# Editing a minibinder against a hemerythrin-like protein

The target is a hemerythrin-like domain-containing protein from Pseudomonadota: MSETIYDALRESHETQRSLCRRLLRTSARGDDRQRLFTELRIELAAHAAAEERYLYVPMLMHDGGLDASRHALHEHHEIDELVEKLQEGKPSDRGWMNTARALSHQVHHHLREEEKKFFQVSGKLLTDAQKTKLAGQYRRDIKRMRKKLAVA

The starting design is a 70-residue minibinder: MKVKLSEYDKKASLEENKDFIERLAAGYSPETGKKVLKRFNSLAKGAKESEAIELYHSALRVIRHFVEDQ

Computed backbone of the complex, before any changes:
Amino acid sequence: MSETIYDALRESHETQRSLCRRLLRTSARGDDRQRLFTELRIELAAHAAAEERYLYVPMLMHDGGLDASRHALHEHHEIDELVEKLQEGKPSDRGWMNTARALSHQVHHHLREEEKKFFQVSGKLLTDAQKTKLAGQYRRDIKRMRKKLAVA
Amino acid sequence: MKVKLSEYDKKASLEENKDFIERLAAGYSPETGKKVLKRFNSLAKGAKESEAIELYHSALRVIRHFVEDQ
Repeated sequence: MSETIYDALRESHETQRSLCRRLLRTSARGDDRQRLFTELRIELAAHAAAEERYLYVPMLMHDGGLDASRHALHEHHEIDELVEKLQEGKPSDRGWMNTARALSHQVHHHLREEEKKFFQVSGKLLTDAQKTKLAGQYRRDIKRMRKKLAVA
Repeated sequence: MKVKLSEYDKKASLEENKDFIERLAAGYSPETGKKVLKRFNSLAKGAKESEAIELYHSALRVIRHFVEDQ
């Protein structure tokens, strides 16, 4: 009964942290680096889209949610740019892992801000009923987005 | 005349970016897009130009969801 949007979001956050850590431990000579980057890319994009739809759009309807929402959206854009840079290069390139480390750093910074600050702001703005309903909507959407992005 | 998301120019001026996003919102999601854009316009009023550019990039991220789902 009581799963909130924040519980659902944290599940993806833990997946993202795990994928970042595992990616940074890969070597250039194995196939694991490309596979793990693909998994991370899909999770980041699917999570960001569903989170934007089912957390940040609701928050944007409140004056008290504007500042946190704009900050989070900017950080989603910064993460996207690092992902695009990694997609344009090859995992065997010398600078590729430096960009991957920058991506991991930015992801961890962003997730900490959400969990420590933005979710608390959101918790004051949304009703308990909204938090439960948004959890279900987020879960359906991130599942849909993971499938969509895996085929692309 | 409607504008398309693919026509967005990341390097355009602040006024061009604002105009593009307003036309995109009007064409694809008039009510929700207008509400979101009004929120970003409010934030941008007191911001430096570089901050305003960033704000309109963020507005695009939100509004694109309404366009992409059409």

The site is largely helical. The target's Val57, Leu60, Met61, Leu66 and Leu73 provide a hydrophobic surface, bordered by charged and polar residues such as Glu52, Arg53, Asp63, Arg70, His74 and Asp80. The binder meets it with helix 2, helix 3 and the short tail that follows.

All structures and outcomes here are computed, and none has been checked by experiment. Each design is made from, and compared with, the template, meaning the best design so far.

## Helices 2 and 3 across the site

Q: Leu55, on the binder's helix 3, rests against target Arg70. What does Leu55Lys do?

A: The modelled interaction gets much weaker, and the binder has no reliable placement. A likely reason is that lysine trades a nonpolar contact for a positive charge beside a positive arginine.

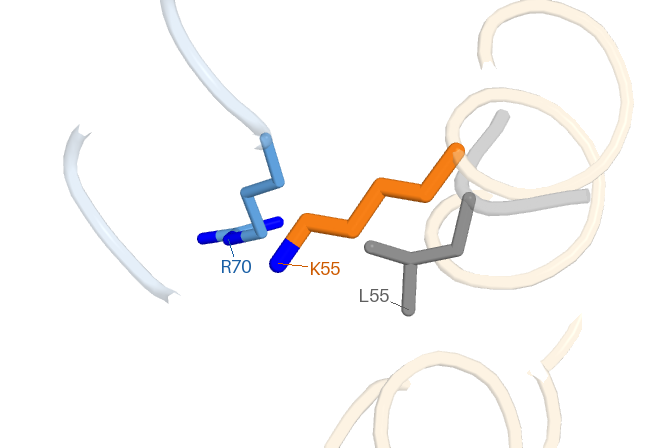
Leu55Lys is overlaid on the template's pose, with the old side chain in gray, the new one in orange and target Arg70 in blue. Dashes in these pictures mark polar contacts in a single prediction; the discussion ignores those that don't recur across predictions.

Q: Binder Lys35 touches target Met61, Phe40 touches target Leu60, Glu54 hydrogen-bonds to target His74, and Asp69 pairs with target Arg53. How does Lys35Arg/Phe40Tyr/Glu54Gln/Asp69Glu fare?

A: It is a poorer predicted binder. Each edit is chemically modest, and without a dependable pose the loss cannot be traced to any one of them.

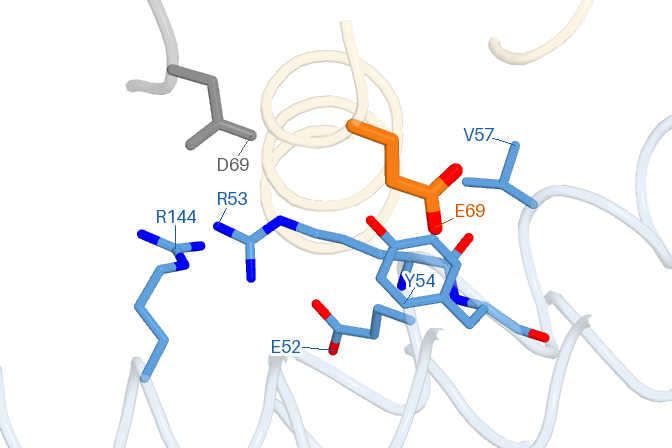
Asp69Glu is laid onto the template's pose near target Glu52, Arg53 and Arg144.

Q: Binder Arg39 forms a salt bridge with target Asp63, while Arg61 bridges to target Glu52 and Asp80. What follows from Arg39Lys/Glu54Asp/Leu55Gly/Arg61Gln, which also alters the partners of target His74 and Arg70?

A: The result is a predicted loss, with the docking uncertain. Removing the charge that faces the target's acids may contribute, as may placing a flexible glycine in a helix.

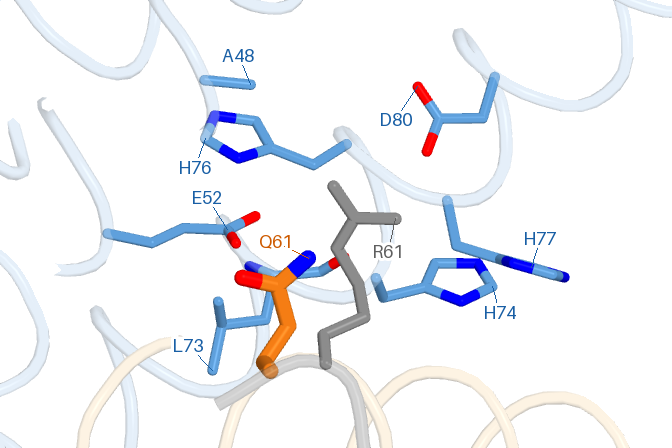
Arg61Gln is superimposed on the template's pose beside target Glu52, His76 and Asp80.

Q: Binder Val62 sits against target Leu60 and Leu73, and Glu54 meets target His74. What is the effect of Glu54Ser/Val62Phe?

A: The design is far less likely to bind, by the model, and finds no convincing position. Phenylalanine may be too bulky for valine's space, though serine may also fall short of the histidine.

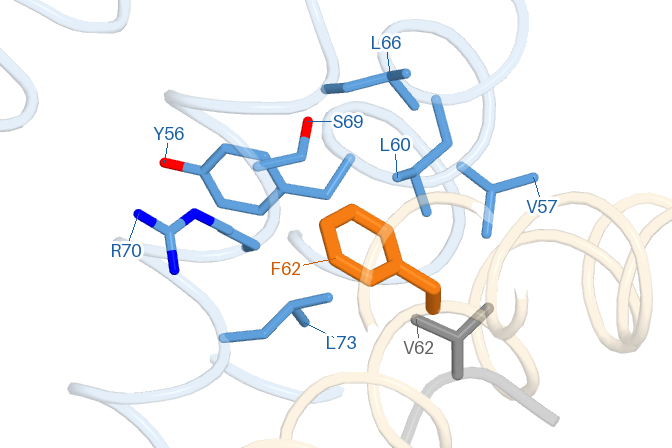
Val62Phe is overlaid on the template's pose among target Val57, Leu60, Leu66 and Leu73.

## Helix 2 and its partners on helix 3

Q: Besides pairing with target Asp63, binder Arg39 hydrogen-bonds to the backbone of target Leu60 and Met61 and lies along Met61 and Leu66. What happens with Arg39His?

A: This edit is predicted to weaken binding, and no trustworthy pose emerges. Histidine is shorter and usually neutral, so it probably cannot serve both the acid and the backbone.

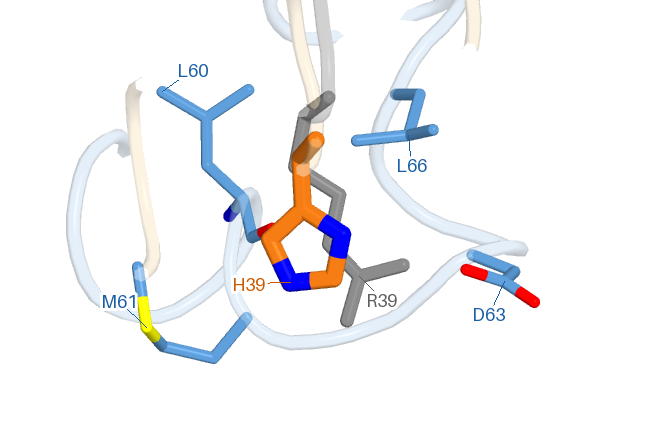
Arg39His is shown with target Leu60, Met61, Asp63 and Leu66.

Q: One turn along, binder Leu43 contacts target Leu66 and Arg70. How does Leu43Tyr compare?

A: Predicted binding is about the same, and the template stays. Tyrosine keeps the contact with target Leu66 but not Arg70. Binder Val36 picks up target Val57, while binder Arg39, Glu54 and Val62 lose some packing. The ring seems to be accommodated without net benefit.

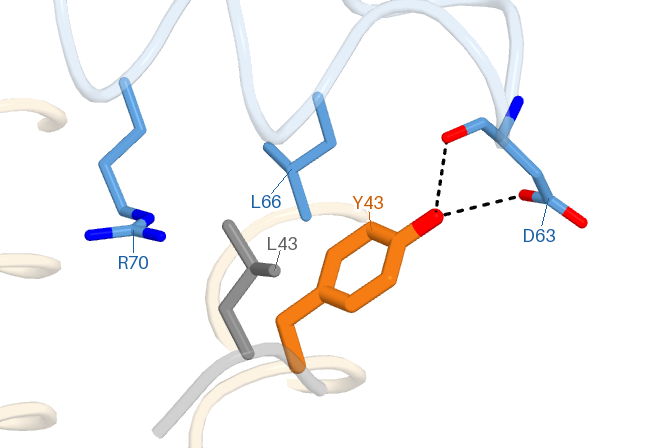
Leu43Tyr appears beside target Asp63, Leu66 and Arg70.

Q: Binder Ser58 touches target Leu73. What comes of Arg39Gln/Glu54Asp/Leu55Ala/Ser58Asn, which also changes the partners of target Asp63, His74 and Arg70?

A: A large predicted loss follows, leaving the pose unresolved. The missing charge at 39 and the shorter side chains at 54 and 55 could loosen both helices at once.

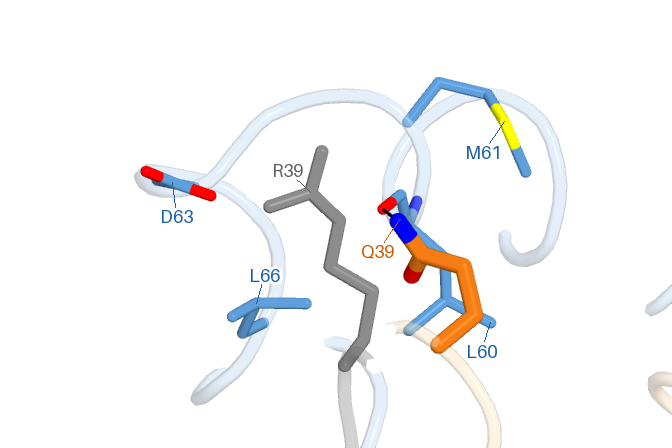
Arg39Gln is drawn with target Leu60, Met61, Asp63 and Leu66.

Q: Binder His65 hydrogen-bonds to target Glu52 and nestles against Ala49 and Arg53, while Phe40 meets target Leu60. What does Phe40Val/His65Lys do?

A: The modelled interaction gets weaker, and the new contacts cannot be read reliably. Valine may not reach the leucine, and lysine may fit less well than histidine's flat ring.

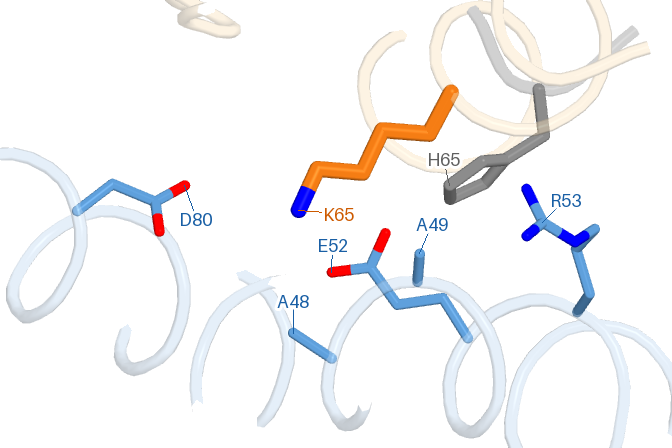
His65Lys is shown near target Ala49, Glu52, Arg53 and Asp80.

Q: Arg39Ala/His65Lys changes binder residues that engage target Asp63 and Glu52, respectively. How does it fare?

A: It is a much poorer predicted binder, with no settled placement. Alanine cannot make arginine's polar contacts, a plausible cost, although the share due to Lys65 is unknown.

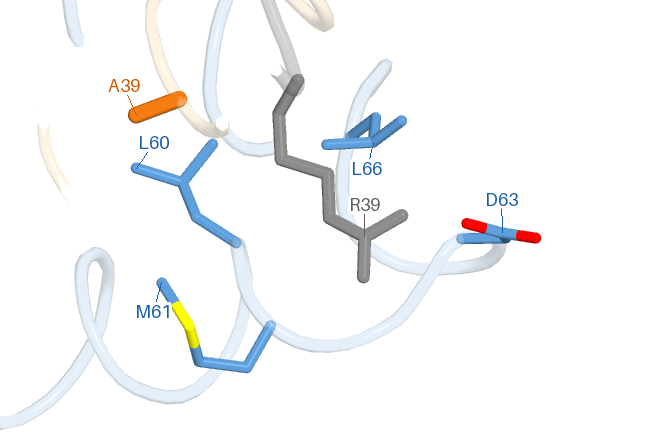
Arg39Ala is laid onto the template's pose by target Leu60, Met61, Asp63 and Leu66.

## The polar side chains of helix 3

Q: Binder Glu54 leans on target His74 and hydrogen-bonds to it. What does Glu54Gly do alone?

A: By the model, binding becomes less likely and the pose doubtful. The cause could be the missing side chain or glycine's tendency to destabilize helices.

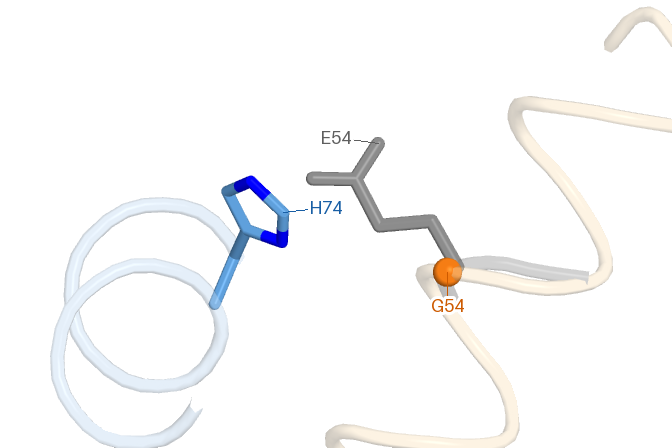
Glu54Gly is overlaid on the template's pose next to target His74.

Q: Binder Arg61 pairs with target Glu52 and Asp80 and touches His76, while binder Asp69 pairs with target Arg53. What is the outcome of Arg61Lys/Asp69Glu?

A: The edits are predicted to weaken binding greatly, and no clear pose remains. Both charges are preserved, so geometry probably matters: lysine may not span the acids as arginine's broad tip does. The longer residue at 69 could also contribute.

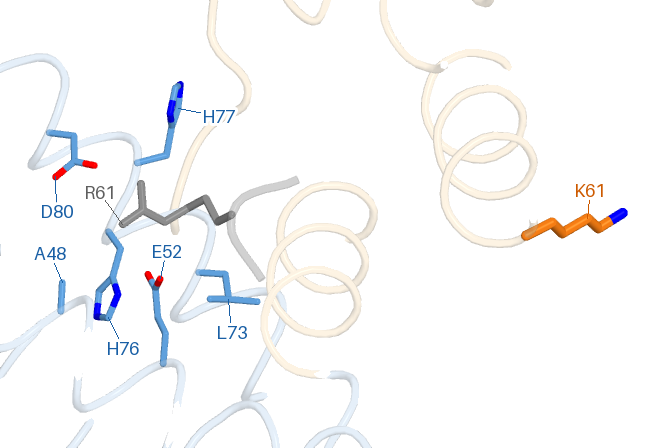
Arg61Lys is superimposed on the template's pose near target Glu52, His76 and Asp80.

Q: Binder Ser58 lies against target Leu73. What happens with Ser58Asn alone?

A: It gives a predicted loss. The placement is too uncertain to explain why, though asparagine may bring a polar group into the interface without reaching a partner.

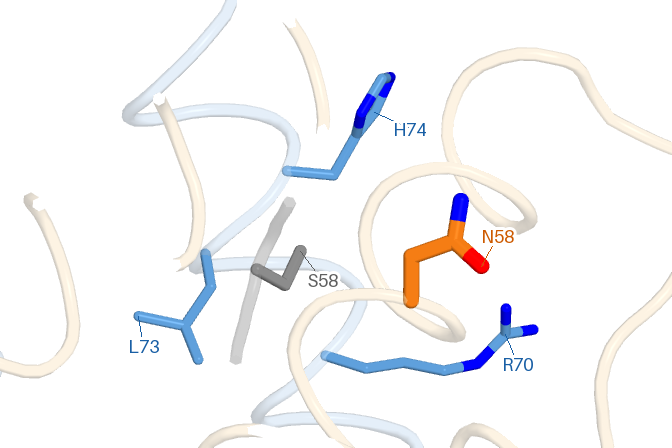
Ser58Asn is laid onto the template's pose among target Arg70, Leu73 and His74.

Q: At that same contact with target Leu73, what does Ser58Gln do?

A: The modelled interaction gets stronger, and this design becomes the template. Gln58 keeps the leucine contact, lies against target Arg70 and hydrogen-bonds to both its side chain and backbone, although binder Glu54 stops packing against target His74. Glutamine is one carbon longer than asparagine, which probably supplies the necessary reach.

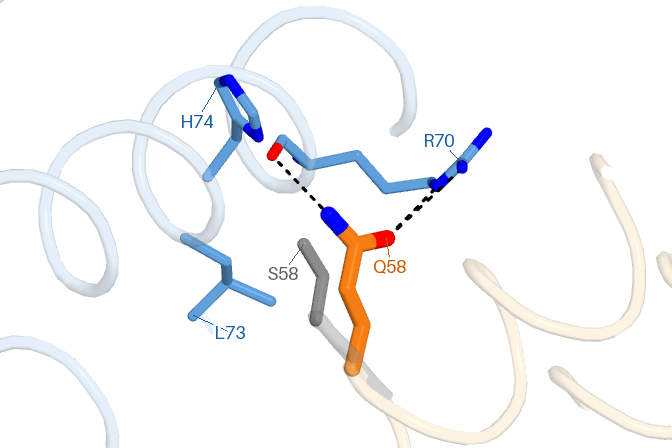
Ser58Gln is shown with target Arg70, Leu73 and His74.

## Around the target's Leu60 and Leu73

Q: In the template, now carrying Gln58, binder Phe40 still rests on target Leu60. How does Phe40Leu fare?

A: It is a poorer predicted binder. Leu40 only grazes target Leu60, and although binder His65 gains packing against target Glu52, the ring's reach appears to matter more.

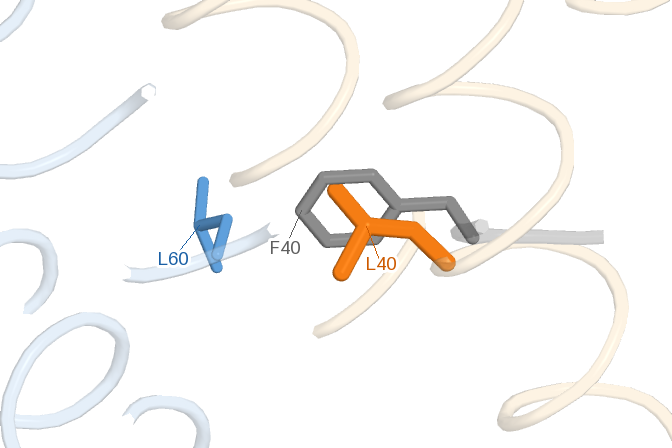
Phe40Leu is drawn beside target Leu60.

Q: Binder Phe40 meets target Leu60, and Gln58 engages target Arg70 and Leu73. What follows from Phe40Leu/Gln58Met?

A: The pair is predicted to weaken binding. Met58 spreads over target Leu60, Leu66, Ser69, Arg70 and Leu73 but lacks glutamine's hydrogen bonds, and Leu40 makes only glancing contact. Binder Glu54 gains a salt bridge to target Arg70, while binder Leu55 and Val62 lose packing. Since Phe40Leu is a loss alone, methionine's own effect is unclear.

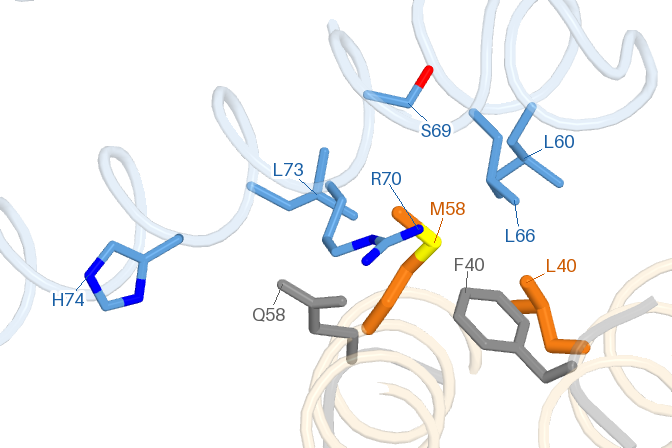
Gln58Met and Phe40Leu appear with target Leu60, Leu66, Arg70 and Leu73.

Q: Arg39Gln/Phe40Ile/Gln58Lys/Val62Leu changes the binder residues facing target Asp63, Leu60, Arg70 and Leu73. What is the result?

A: The model makes binding far less likely and offers no dependable pose. Lys58 may repel target Arg70, and Gln39 cannot form a salt bridge, but these effects cannot be separated from the hydrophobic edits.

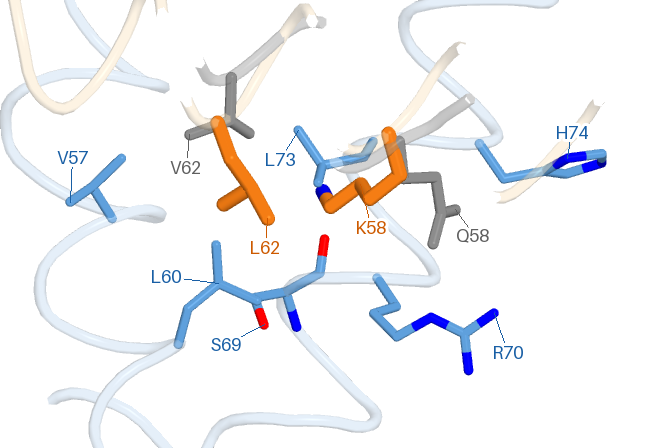
Gln58Lys and Val62Leu are overlaid on the template's pose near target Val57, Leu60, Arg70 and Leu73.

## The end of helix 3 and the tail

Q: The binder's own Leu60, in helix 3, has no consistent target contact, and its Glu68, in the tail, just brushes target Lys148. What does Leu60Phe/Glu68Arg do?

A: It brings a predicted gain, and both edits enter the template. Neither new residue holds a steady contact with the target, and binder Asp69 loses salt bridges to target Arg53 and Arg144. The contacts do not explain this result; an effect within the binder's fold is one possibility.

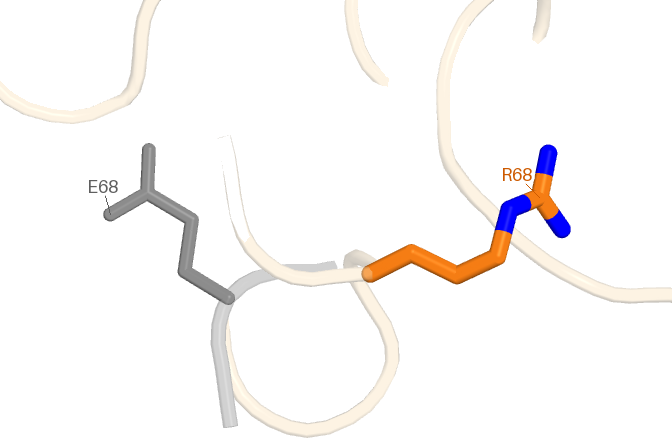
Glu68Arg is shown with the old binder laid onto the new pose and no target residue near enough to draw.

Q: Binder His65 touches target Ala49 and Arg53 and hydrogen-bonds to Glu52, while binder Phe66 covers target Arg53 and Val57. How does His65Arg/Phe66Leu fare?

A: The modelled interaction gets much weaker. Arg65 forms salt bridges with target Glu52 and Asp80, while binder Arg61 loses target Glu52 and His76 and touches His77. Leu66 no longer reaches target Val57, though binder Asp69 gains contacts with target Arg144 and Met145. Lost aromatic packing, or competition between the arginines in this pose, may be responsible.

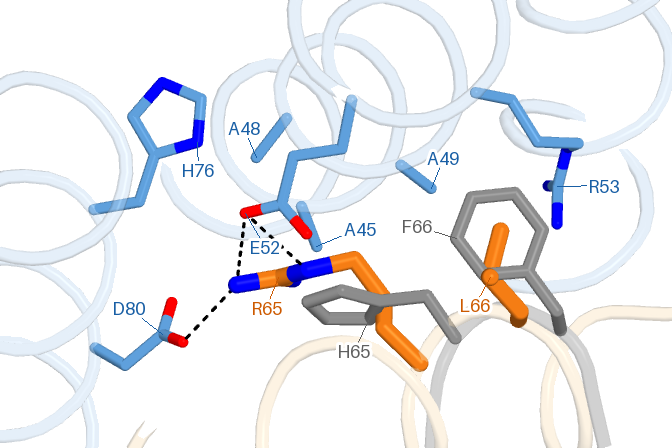
His65Arg and Phe66Leu appear near target Ala49, Glu52, Arg53 and Asp80, with the old binder laid onto the new pose.

Q: Binder Ala25 in helix 1, Ile53 in helix 3 and Arg68 in the tail have no lasting target contacts, while His65 meets target Ala49, Glu52 and Arg53. What comes of Ala25Ile/Ile53Lys/His65Arg/Arg68Glu?

A: It is a better predicted binder and becomes the template. Arg65 keeps histidine's neighbors and forms a salt bridge with target Glu52. The restored Glu68 pairs with target Arg53, and binder Asp69 with target Arg144 and Lys148, while Ile25 and Lys53 make no steady contact. Better charge matching is a plausible reason, though no edit is isolated. Arg65 also appears in the previous design, which suggests that the loss there owes something to Phe66Leu or the surrounding charges.

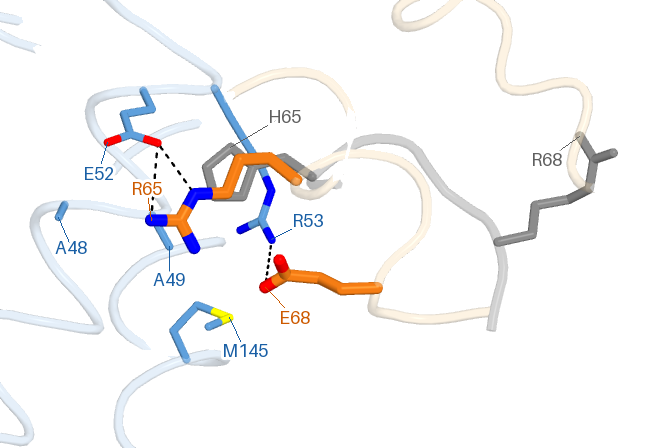
His65Arg and Arg68Glu are shown with target Ala49, Glu52, Arg53 and Met145.

## The whole interface

The best design carries Ala25Ile/Ile53Lys/Ser58Gln/Leu60Phe/His65Arg and is a far better predicted binder than the start, with a confidently modelled interface: MKVKLSEYDKKASLEENKDFIERLIAGYSPETGKKVLKRFNSLAKGAKESEAKELYHQAFRVIRRFVEDQ

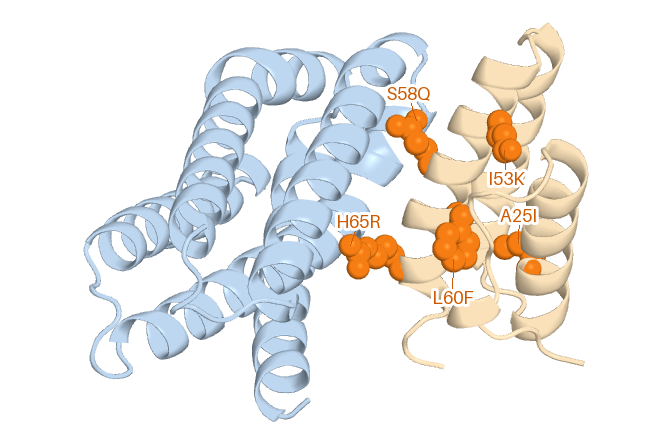
The final complex shows the target in pale blue and the binder in pale orange, with side chains that differ from the start as orange spheres.

The predictions favor a closely fitted hydrophobic center. That means binder Phe40 on target Leu60, a compact Val62 against target Val57 and Leu73, and Phe66 over target Arg53 and Val57, although 62 and 66 are only edited in combination. Binder Val36 and Leu43 extend this surface, with tyrosine tolerated at 43, and a nonpolar Leu55 suits the flank of target Arg70.

Around that center, they favor long polar side chains and matched charges: Arg39 for target Asp63 and the nearby backbone, Gln58 for target Arg70, Arg61 for target Glu52 and Asp80, and, in the final setting, Arg65 for target Glu52. The best design's acidic tail meets target Arg53, Arg144 and Lys148, though an earlier gain comes despite losing tail salt bridges.

The single edits argue against histidine at 39, leucine at 40, glycine at 54, lysine at 55 and asparagine at 58. With less certainty, the combinations warn against a bulky ring at 62, replacing Arg61, lysine at 65 and shrinking Phe66. In these models, keeping a side chain's charge or hydrophobicity is often not enough, because its length and shape must also suit the site.